The target is a DUF4440 domain-containing protein from Gammaproteobacteria.

Target sequence: MSEILESEIREQEDNLRRAMLSSDIARLDQALAENLIFTNHLGQRVDKCMDLEAHKAGLLRLTSIELSGQRILVSGQNTAVVSVKADIEGTYSGHPAGGRFAFTRVWSKDSGQWQVIAAHSGIVA

Starting minibinder sequence: MSKRLARKMLRYLRAGQTHVRWAFIDLFEEARRSGDRVGVEIADRMIEKADALFKEMRREVRRAAQ

Co-folded model of the target and the binder:
């Protein structure tokens, strides 16, 4: 059971990565909960609408997302916590906008599909 | 200076540069959305200045580790 759920979360994490790379708004919209609580790398609270708008407007263009150190903690049948590092390359409004980040994401299947309900990102050395 | 210490300094400089760059990108976007042309110009210039400064700081660390 836990192995199946963990495998589902690995797939969801990869789907999220691919959606971010292609700015796939429909897939991002499906992956993010409507009531998403996201604290970004500047310590700002960002809601789903703000996160999607960066992609929609063409402001955020990611060219590479290299994941490492992924850890998945499954809790019960419908919750999982992911901790992962990402080396990111891209541009935001034409400026180089990359770096090394650590993400913690909480996935929930309460809606009937896996969605991110909470996330925190931090800049790492 | 030891190479191990230099690698740590370079890692922290990269993280610092990432933070400053993203902070001014955020302010660049805020200014752009509000039509503040001076704010856009200043934010862009601050990113340029920060990138140049971090590049010089990295050069100094590398020289010290030779």
């Amino acid at each position: 059971m836990s192995e199946i759920l963990e495998s589902e979360i690995r797939e969801q994490e990869d789907n999220l990565r691919r959606a971010m790379l292609s700015s796939d708004i429909a897939r991002l919209d499906q992956a993010l909960a409507e009531n998403l609580i996201f604290t970004n790398h500047l310590g700002q609270r960002v809601d789903k609408c703000m996160d999607l708008e960066a992609h929609k407007a063409g402001l955020l263009r990611l060219t590479s997302i290299e994941l490492s150190g992924q850890r998945i903690l499954v809790s019960g049948q419908n919750t999982a916590v992911v901790s992962v590092k990402a080396d990111i390359e891209g541009t935001y409004s034409g400026h180089p906008a990359g770096g090394r980040f650590a993400f913690t994401r909480v996935w929930s299947k309460d809606s009937g599909q896996w969605q991110v309900i909470a996330a925190h990102s931090g800049i790492v050395a | 200076m030891s190479k191990r210490l230099a690698r740590k300094m370079l890692r922290y400089l990269r993280a610092g540069q990432t933070h400053v760059r993203w902070a001014f990108i955020d302010l660049f976007e805020e200014a752009r959305r509000s039509g503040d042309r001076v704010g856009v110009e200043i934010a862009d210039r601050m990113i340029e200045k920060a990138d140049a400064l971090f590049k010089e700081m990295r050069r100094e660390v590398r020289r010290a580790a030779q």

All structures and effects described here are computational predictions, not experimental measurements.

## Variant 1: W22I and A23W

With W22I and A23W in the binder's first helix, the modelled interaction gets weaker. W22 lies against target H41, Y92 and A97, whereas I22 keeps only H41 and turns to L42 and F101. W23 adds packing on target L42, while binder T18 loses F101. The added bulk may not compensate for losing the broad indole ring. The starting design remains the current lead.

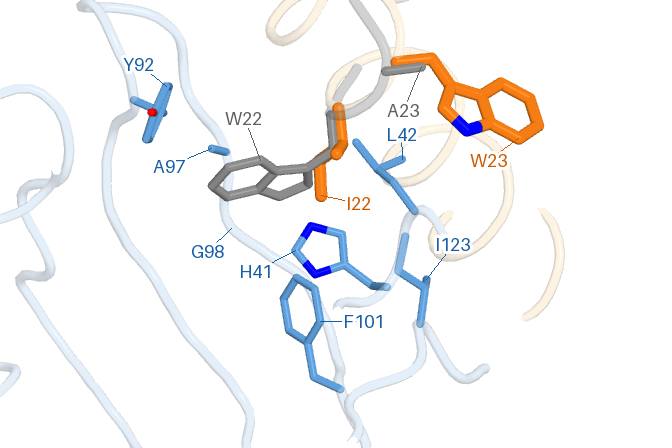
W22I and A23W, with old side chains in gray, new ones in orange and target residues, including H41, L42, Y92 and F101, in blue. The close-ups each come from a single predicted structure, whose polar contacts are dashed; the text goes by what most predictions agree on, which may be fewer bonds.

## Variant 2: R14A and A15I

R14A with A15I weakens the modelled interaction. Position 14 gives up a marginal contact with target R100, and I15 reaches I123 and V124 as well as A125. However, binder Y12, T18 and R21 lose contacts with target A125, F101 and P96, respectively. A branched side chain at 15 may nudge the helix out of place.

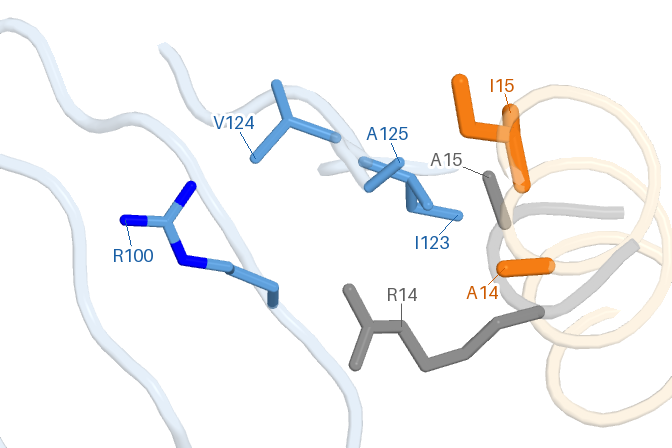
R14A and A15I with target R100, I123, V124 and A125.

## Variant 3: R14Y and D44E

The modelled interaction is essentially unchanged by R14Y and D44E. Y14 finds no steady partner, and in the second helix, E44 rests against target H95 without the hydrogen bond D44 made. Binder T18 also loses target F101. These contacts appear dispensable, and neither mutation is kept.

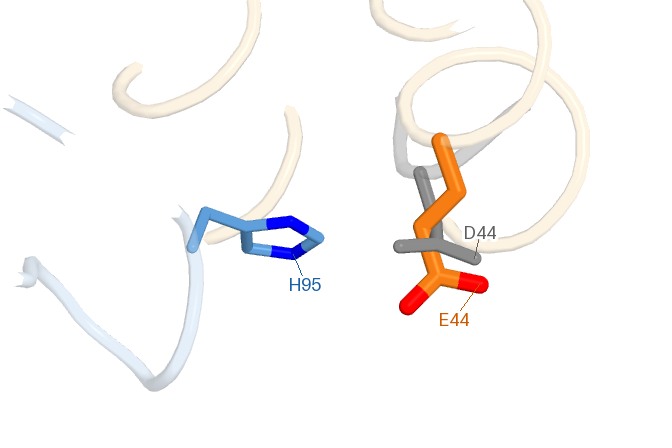
D44E beside target H95.

## Variant 4: I42M

I42M, in the second helix, leaves the modelled interaction about the same. Neither side chain makes lasting contact with the target, so a neutral result is unsurprising. Binder T18 again lets go of target F101, and the current lead stays in place.

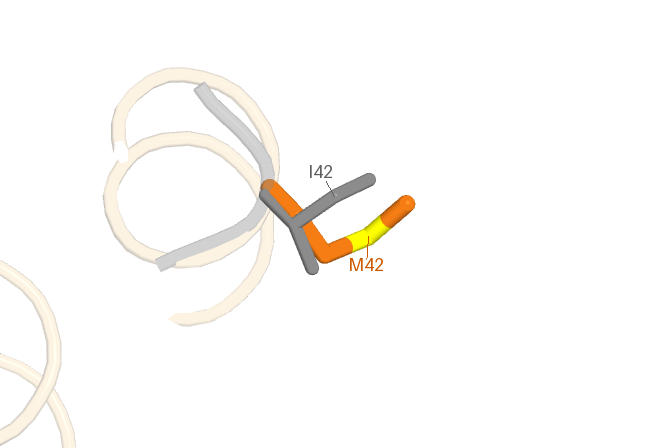
I42M, with no target residue close enough to be drawn.

## Variant 5: A15L and W22G

Combining A15L and W22G makes the modelled interaction much weaker, and the binder can no longer be placed reliably. Glycine removes the ring that covers target H41, Y92 and A97 and tends to destabilize helices, while leucine may crowd target A125. Either could be responsible.

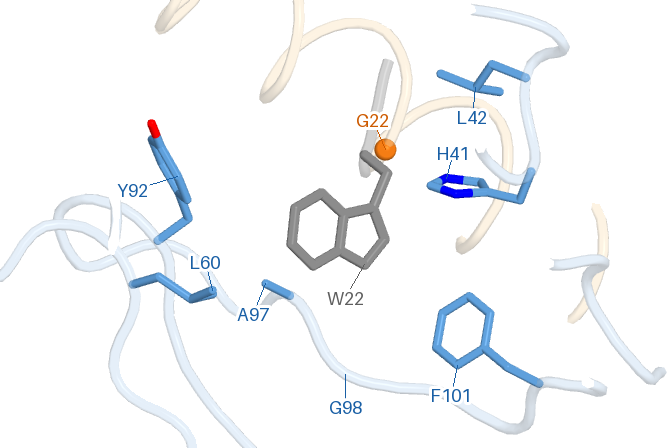
W22G with target residues including H41, Y92 and A97.

## Variant 6: T18I

On its own, T18I gives a weaker modelled interaction. T18 touches target F101 and I123, but I18 holds only I123, and binder R21 loses its hydrogen bond to the backbone of target P96. Although the neighbours are hydrophobic, the larger isoleucine seems to fit less well.

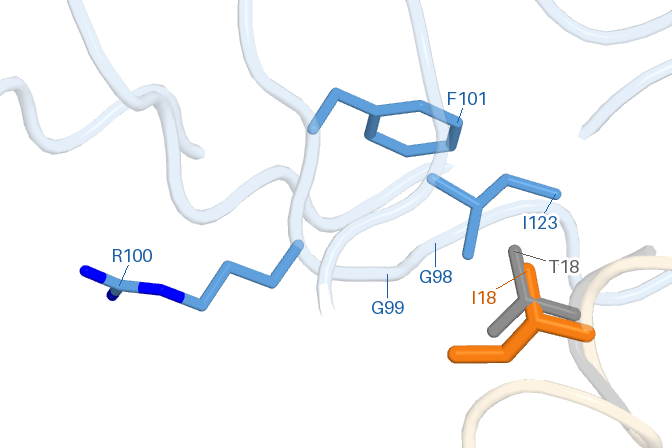
T18I with target G98, G99, R100, F101 and I123.

## Variant 7: H19M and F28L

With H19M and F28L, the modelled interaction gets stronger. M19 keeps target I123 and adds L42, and a flexible, nonpolar side chain plausibly suits these two better than histidine does. L28 only grazes target H95, where F28 covered both S93 and H95. The R21 bond to target P96 and the E29 contact with target L59 also disappear. Methionine is the likelier source of the gain, though it is not tested alone. This variant becomes the current lead.

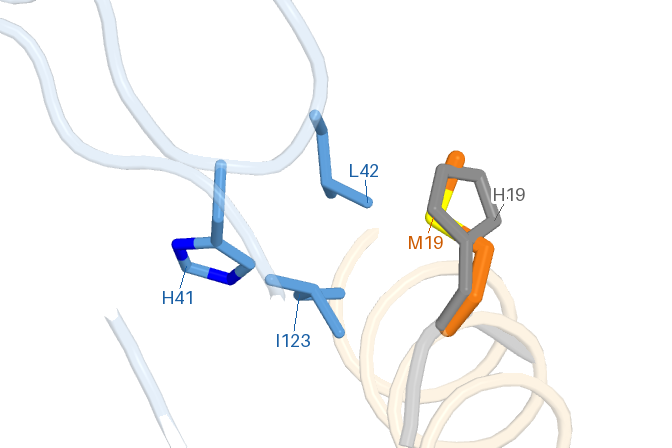
H19M with target H41, L42 and I123.

## Variant 8: I47L

I47L makes no appreciable difference to the modelled interaction. Both isomers sit against target H95 from the second helix, suggesting that either shape serves. Binder M19 loses target L42, and W22 loses a hydrogen bond that it makes to the backbone of target A97 in the current lead. The mutation is not kept.

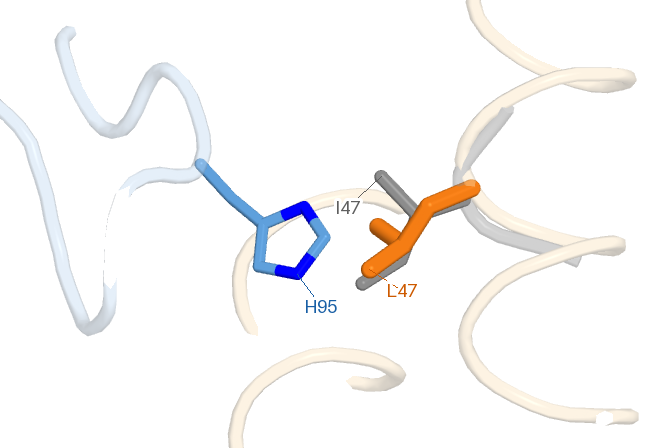
I47L beside target H95.

## Variant 9: R11E and E29D

The modelled interaction weakens with R11E and E29D. E11 still touches target A125, while D29 retains the contacts of E29 with target Y92 and S93 and adds a hydrogen bond to Y92. Binder R14, however, now lies close to target R100. Repulsion between these positive charges could contribute, and the extra bond is evidently not enough to rescue the pair.

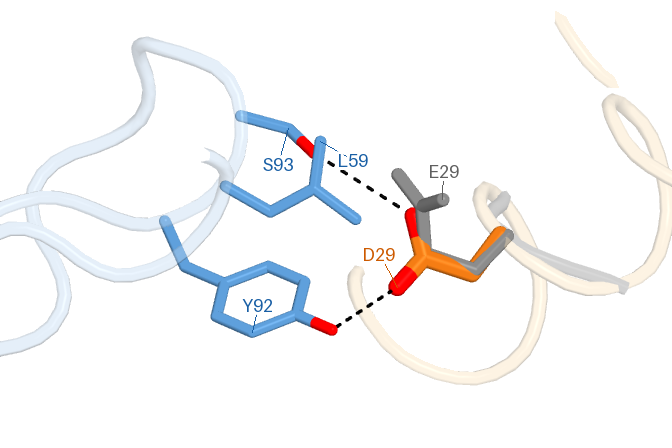
E29D with target L59, Y92 and S93.

## Variant 10: T18I

Introduced into the current lead, T18I makes the modelled interaction much weaker. This time I18 keeps target F101 and I123 and adds G99, so lost contacts do not explain the result. Taken with variant 6, it suggests that this site favors threonine's smaller size or its hydroxyl group.

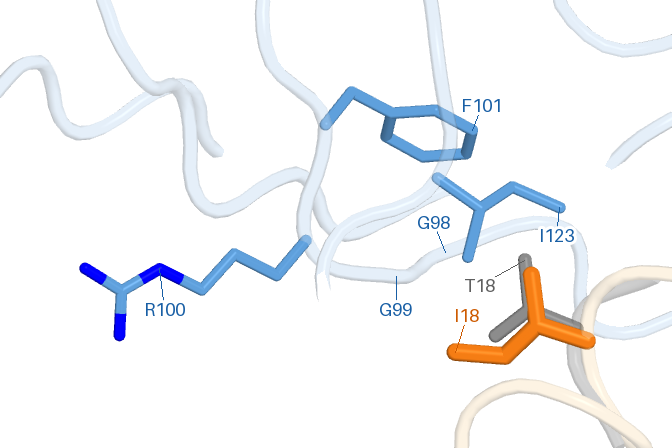
T18I with target residues including G99, F101 and I123.

## Variant 11: D26E

D26E weakens the modelled interaction. The glutamate still hydrogen-bonds to target Q44 but no longer lies against L42. Binder W22 and L28 gain packing on target F101 and H95, respectively, without making up the difference. The charge is unchanged, so the extra methylene probably spoils the fit.

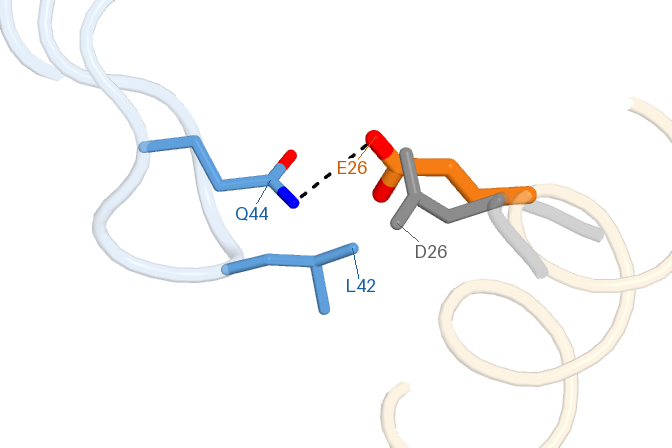
D26E with target L42 and Q44.

## Variant 12: Q17P and M19H

After Q17P and M19H, the modelled interaction is far weaker, with no dependable placement of the binder. Q17 has no steady target contact, but proline lacks a backbone NH and can kink the helix that carries most of the interface. M19H removes the methionine beside target L42 and I123. Since the starting design tolerates H19, proline is the stronger suspect.

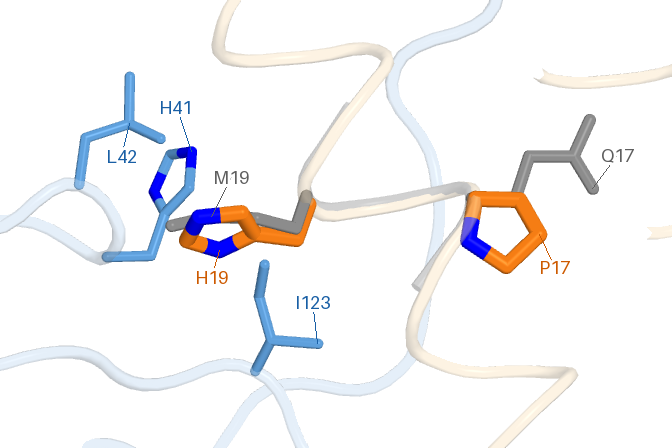
Q17P and M19H with target H41, L42 and I123.

## Variant 13: A23I and L28F

A23I together with L28F strengthens the modelled interaction. The restored F28 ring again covers target S93 and H95, a loop that leucine scarcely reaches. I23, like alanine, only brushes target L42, and binder M19 loses its contact with that residue. The contacts point to phenylalanine, although a contribution from I23 cannot be excluded. This becomes the current lead, carrying H19M and A23I relative to the start.

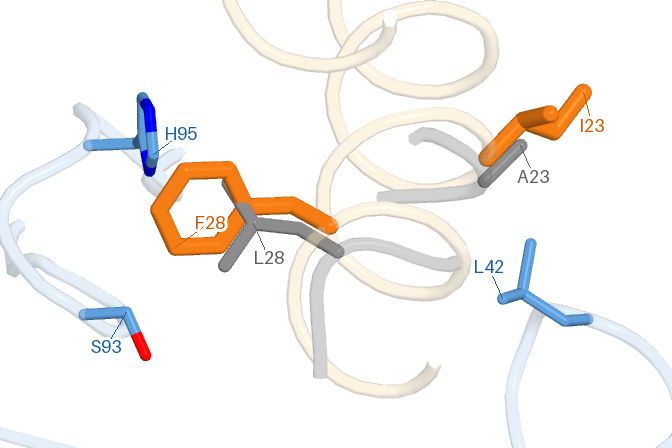
A23I and L28F with target L42, S93 and H95.

## Variant 14: R14Q and R21Y

R14Q and R21Y produce a weaker modelled interaction. In the current lead, R14 forms a salt bridge with target D87, which neutral glutamine cannot replace. Y21 stays as marginal to target P96 as R21 is. Binder W22 also loses its bond to target A97, and F28 loses H95, so the cost may be spread over several sites.

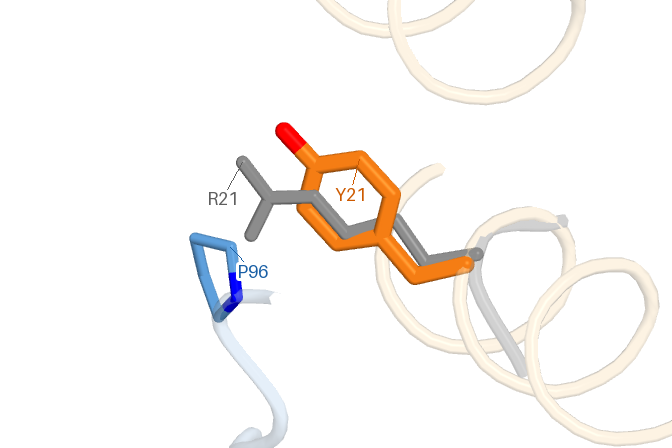
R21Y beside target P96.

## Variant 15: D26E

In this background, D26E again leaves the modelled interaction weaker. Here E26 keeps target L42 but loses the hydrogen bond to Q44, the reverse of variant 11. Aspartate seems to have the length needed to make both contacts at once.

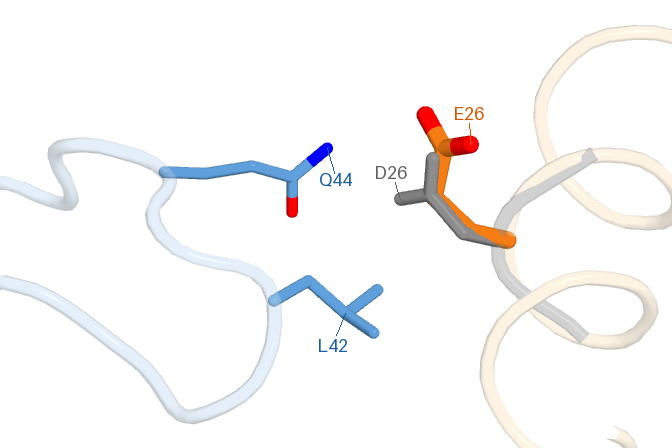
D26E beside target L42 and Q44.

## Variant 16: R14K and E29H

The modelled interaction gets much weaker with R14K and E29H. Despite its positive charge, K14 does not preserve the salt bridge to target D87. H29 touches target L59 and Y92 and bonds to Y92 instead of S93, while binder F28 loses target H95. Losing the bridge and loosening the hold on this loop may both matter.

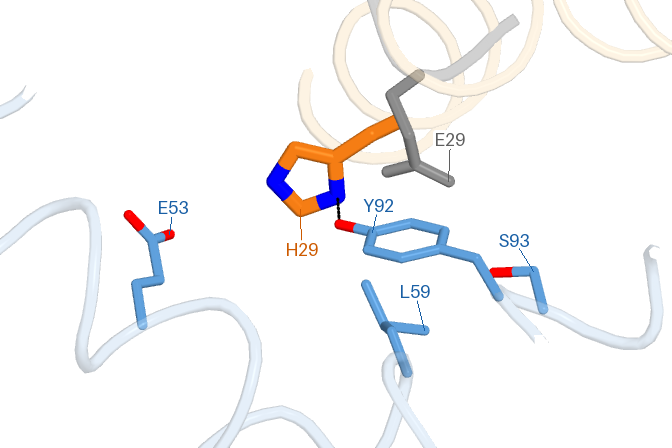
E29H with target E53, L59, Y92 and S93.

## Variant 17: I25Y and F28H

I25Y with F28H sharply weakens the modelled interaction. Y25 keeps target Y92, H95 and A97 and adds a hydrogen bond to the P96 backbone, but H28 loses S93. Binder W22 gains target F101 while losing its bond to A97, T18 loses F101, and E29 loses Y92. Such widespread shifts suggest that the bulky tyrosine, the more polar histidine or both disturb the helix's seating.

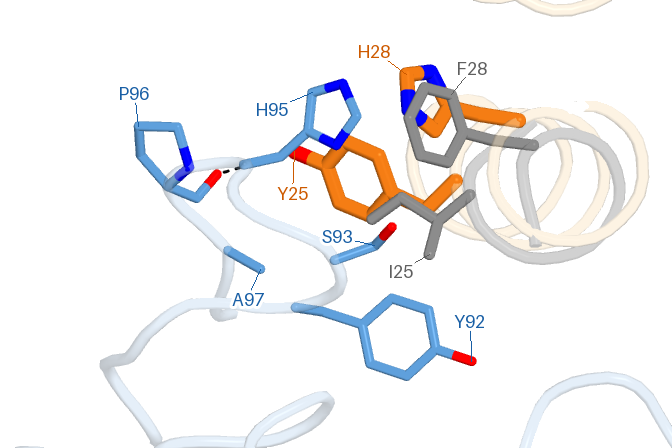
I25Y and F28H with target Y92, S93, H95, P96 and A97.

## Variant 18: Y12F and D26N

With Y12F and D26N, the modelled interaction gets weaker. F12 still touches target A125, N26 keeps both L42 and the bond to Q44, and binder W22 even gains L42. The contacts therefore offer no explanation, though the missing hydroxyl or negative charge might.

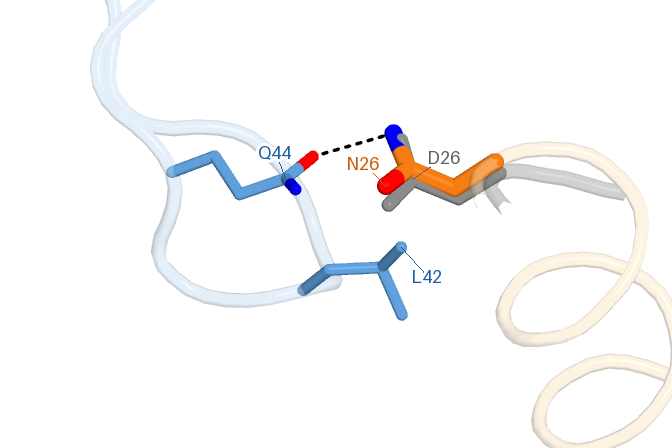
D26N with target L42 and Q44.

## Variant 19: M9W

M9W, early in the first helix, makes the modelled interaction stronger. Neither methionine nor tryptophan touches the target steadily, so direct contacts do not account for the gain. An effect on the binder's own packing is one possibility. The mutation is kept.

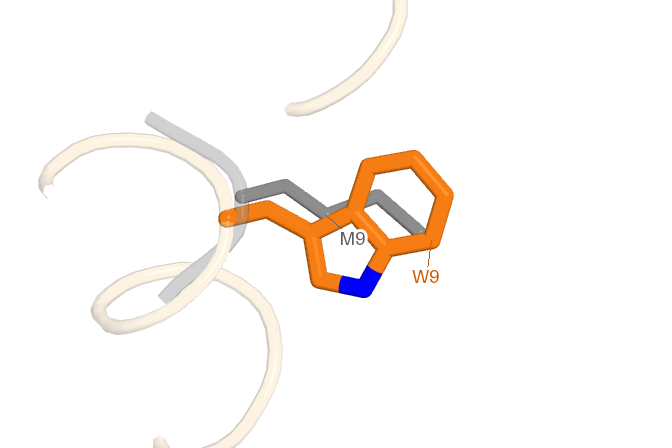
M9W, with no target residue near enough to be drawn.

## The resulting design

Variant 19 is the best design overall, carrying M9W, H19M and A23I. Its modelled interaction is much stronger than that of the starting design, and its interface is predicted with confidence.

Final sequence: MSKRLARKWLRYLRAGQTMVRWIFIDLFEEARRSGDRVGVEIADRMIEKADALFKEMRREVRRAAQ

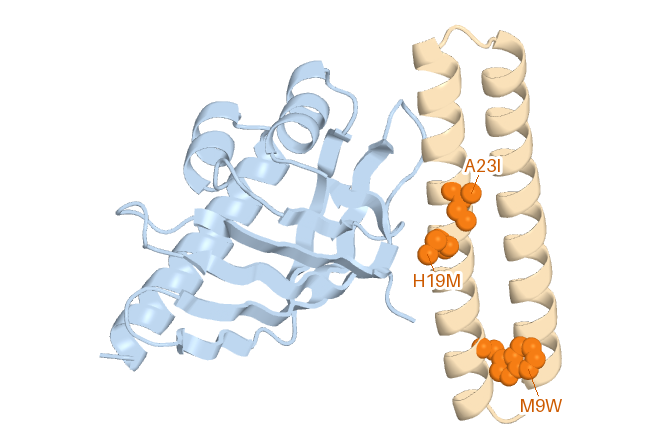
The final complex, with the target in pale blue, the binder in pale orange and side chains that differ from the start as orange spheres.

## What the predictions favor

The predictions favor an unbroken first helix with a large aromatic at its centre: W22, against target H41, Y92 and A97. Toward one end, binder Y12 and a small A15 meet target A125, compact T18 meets F101 and I123, and nonpolar M19 rests on I123. Toward the other, aliphatic I25, aromatic F28 and acidic E29 hold the target stretch from Y92 to A97, with E29 bonding to S93. The second helix supports this at target H95, where isoleucine or leucine at binder position 47 serves. Position 26 favors a short aspartate that reaches both target L42 and Q44. W9 helps without a steady contact, and I23 is retained without a demonstrated role.

The clearest mutations to avoid are T18I and D26E, each of which weakens the modelled interaction alone in two backgrounds. Paired mutations also argue, less directly, against proline or glycine within the first helix, shrinking W22, enlarging A15 or I25, and replacing E29. R14 is worth keeping where it can reach target D87, although that salt bridge is not a steady feature of the final model. Against this target, side chains that fit are predicted to do better than those that merely add contacts.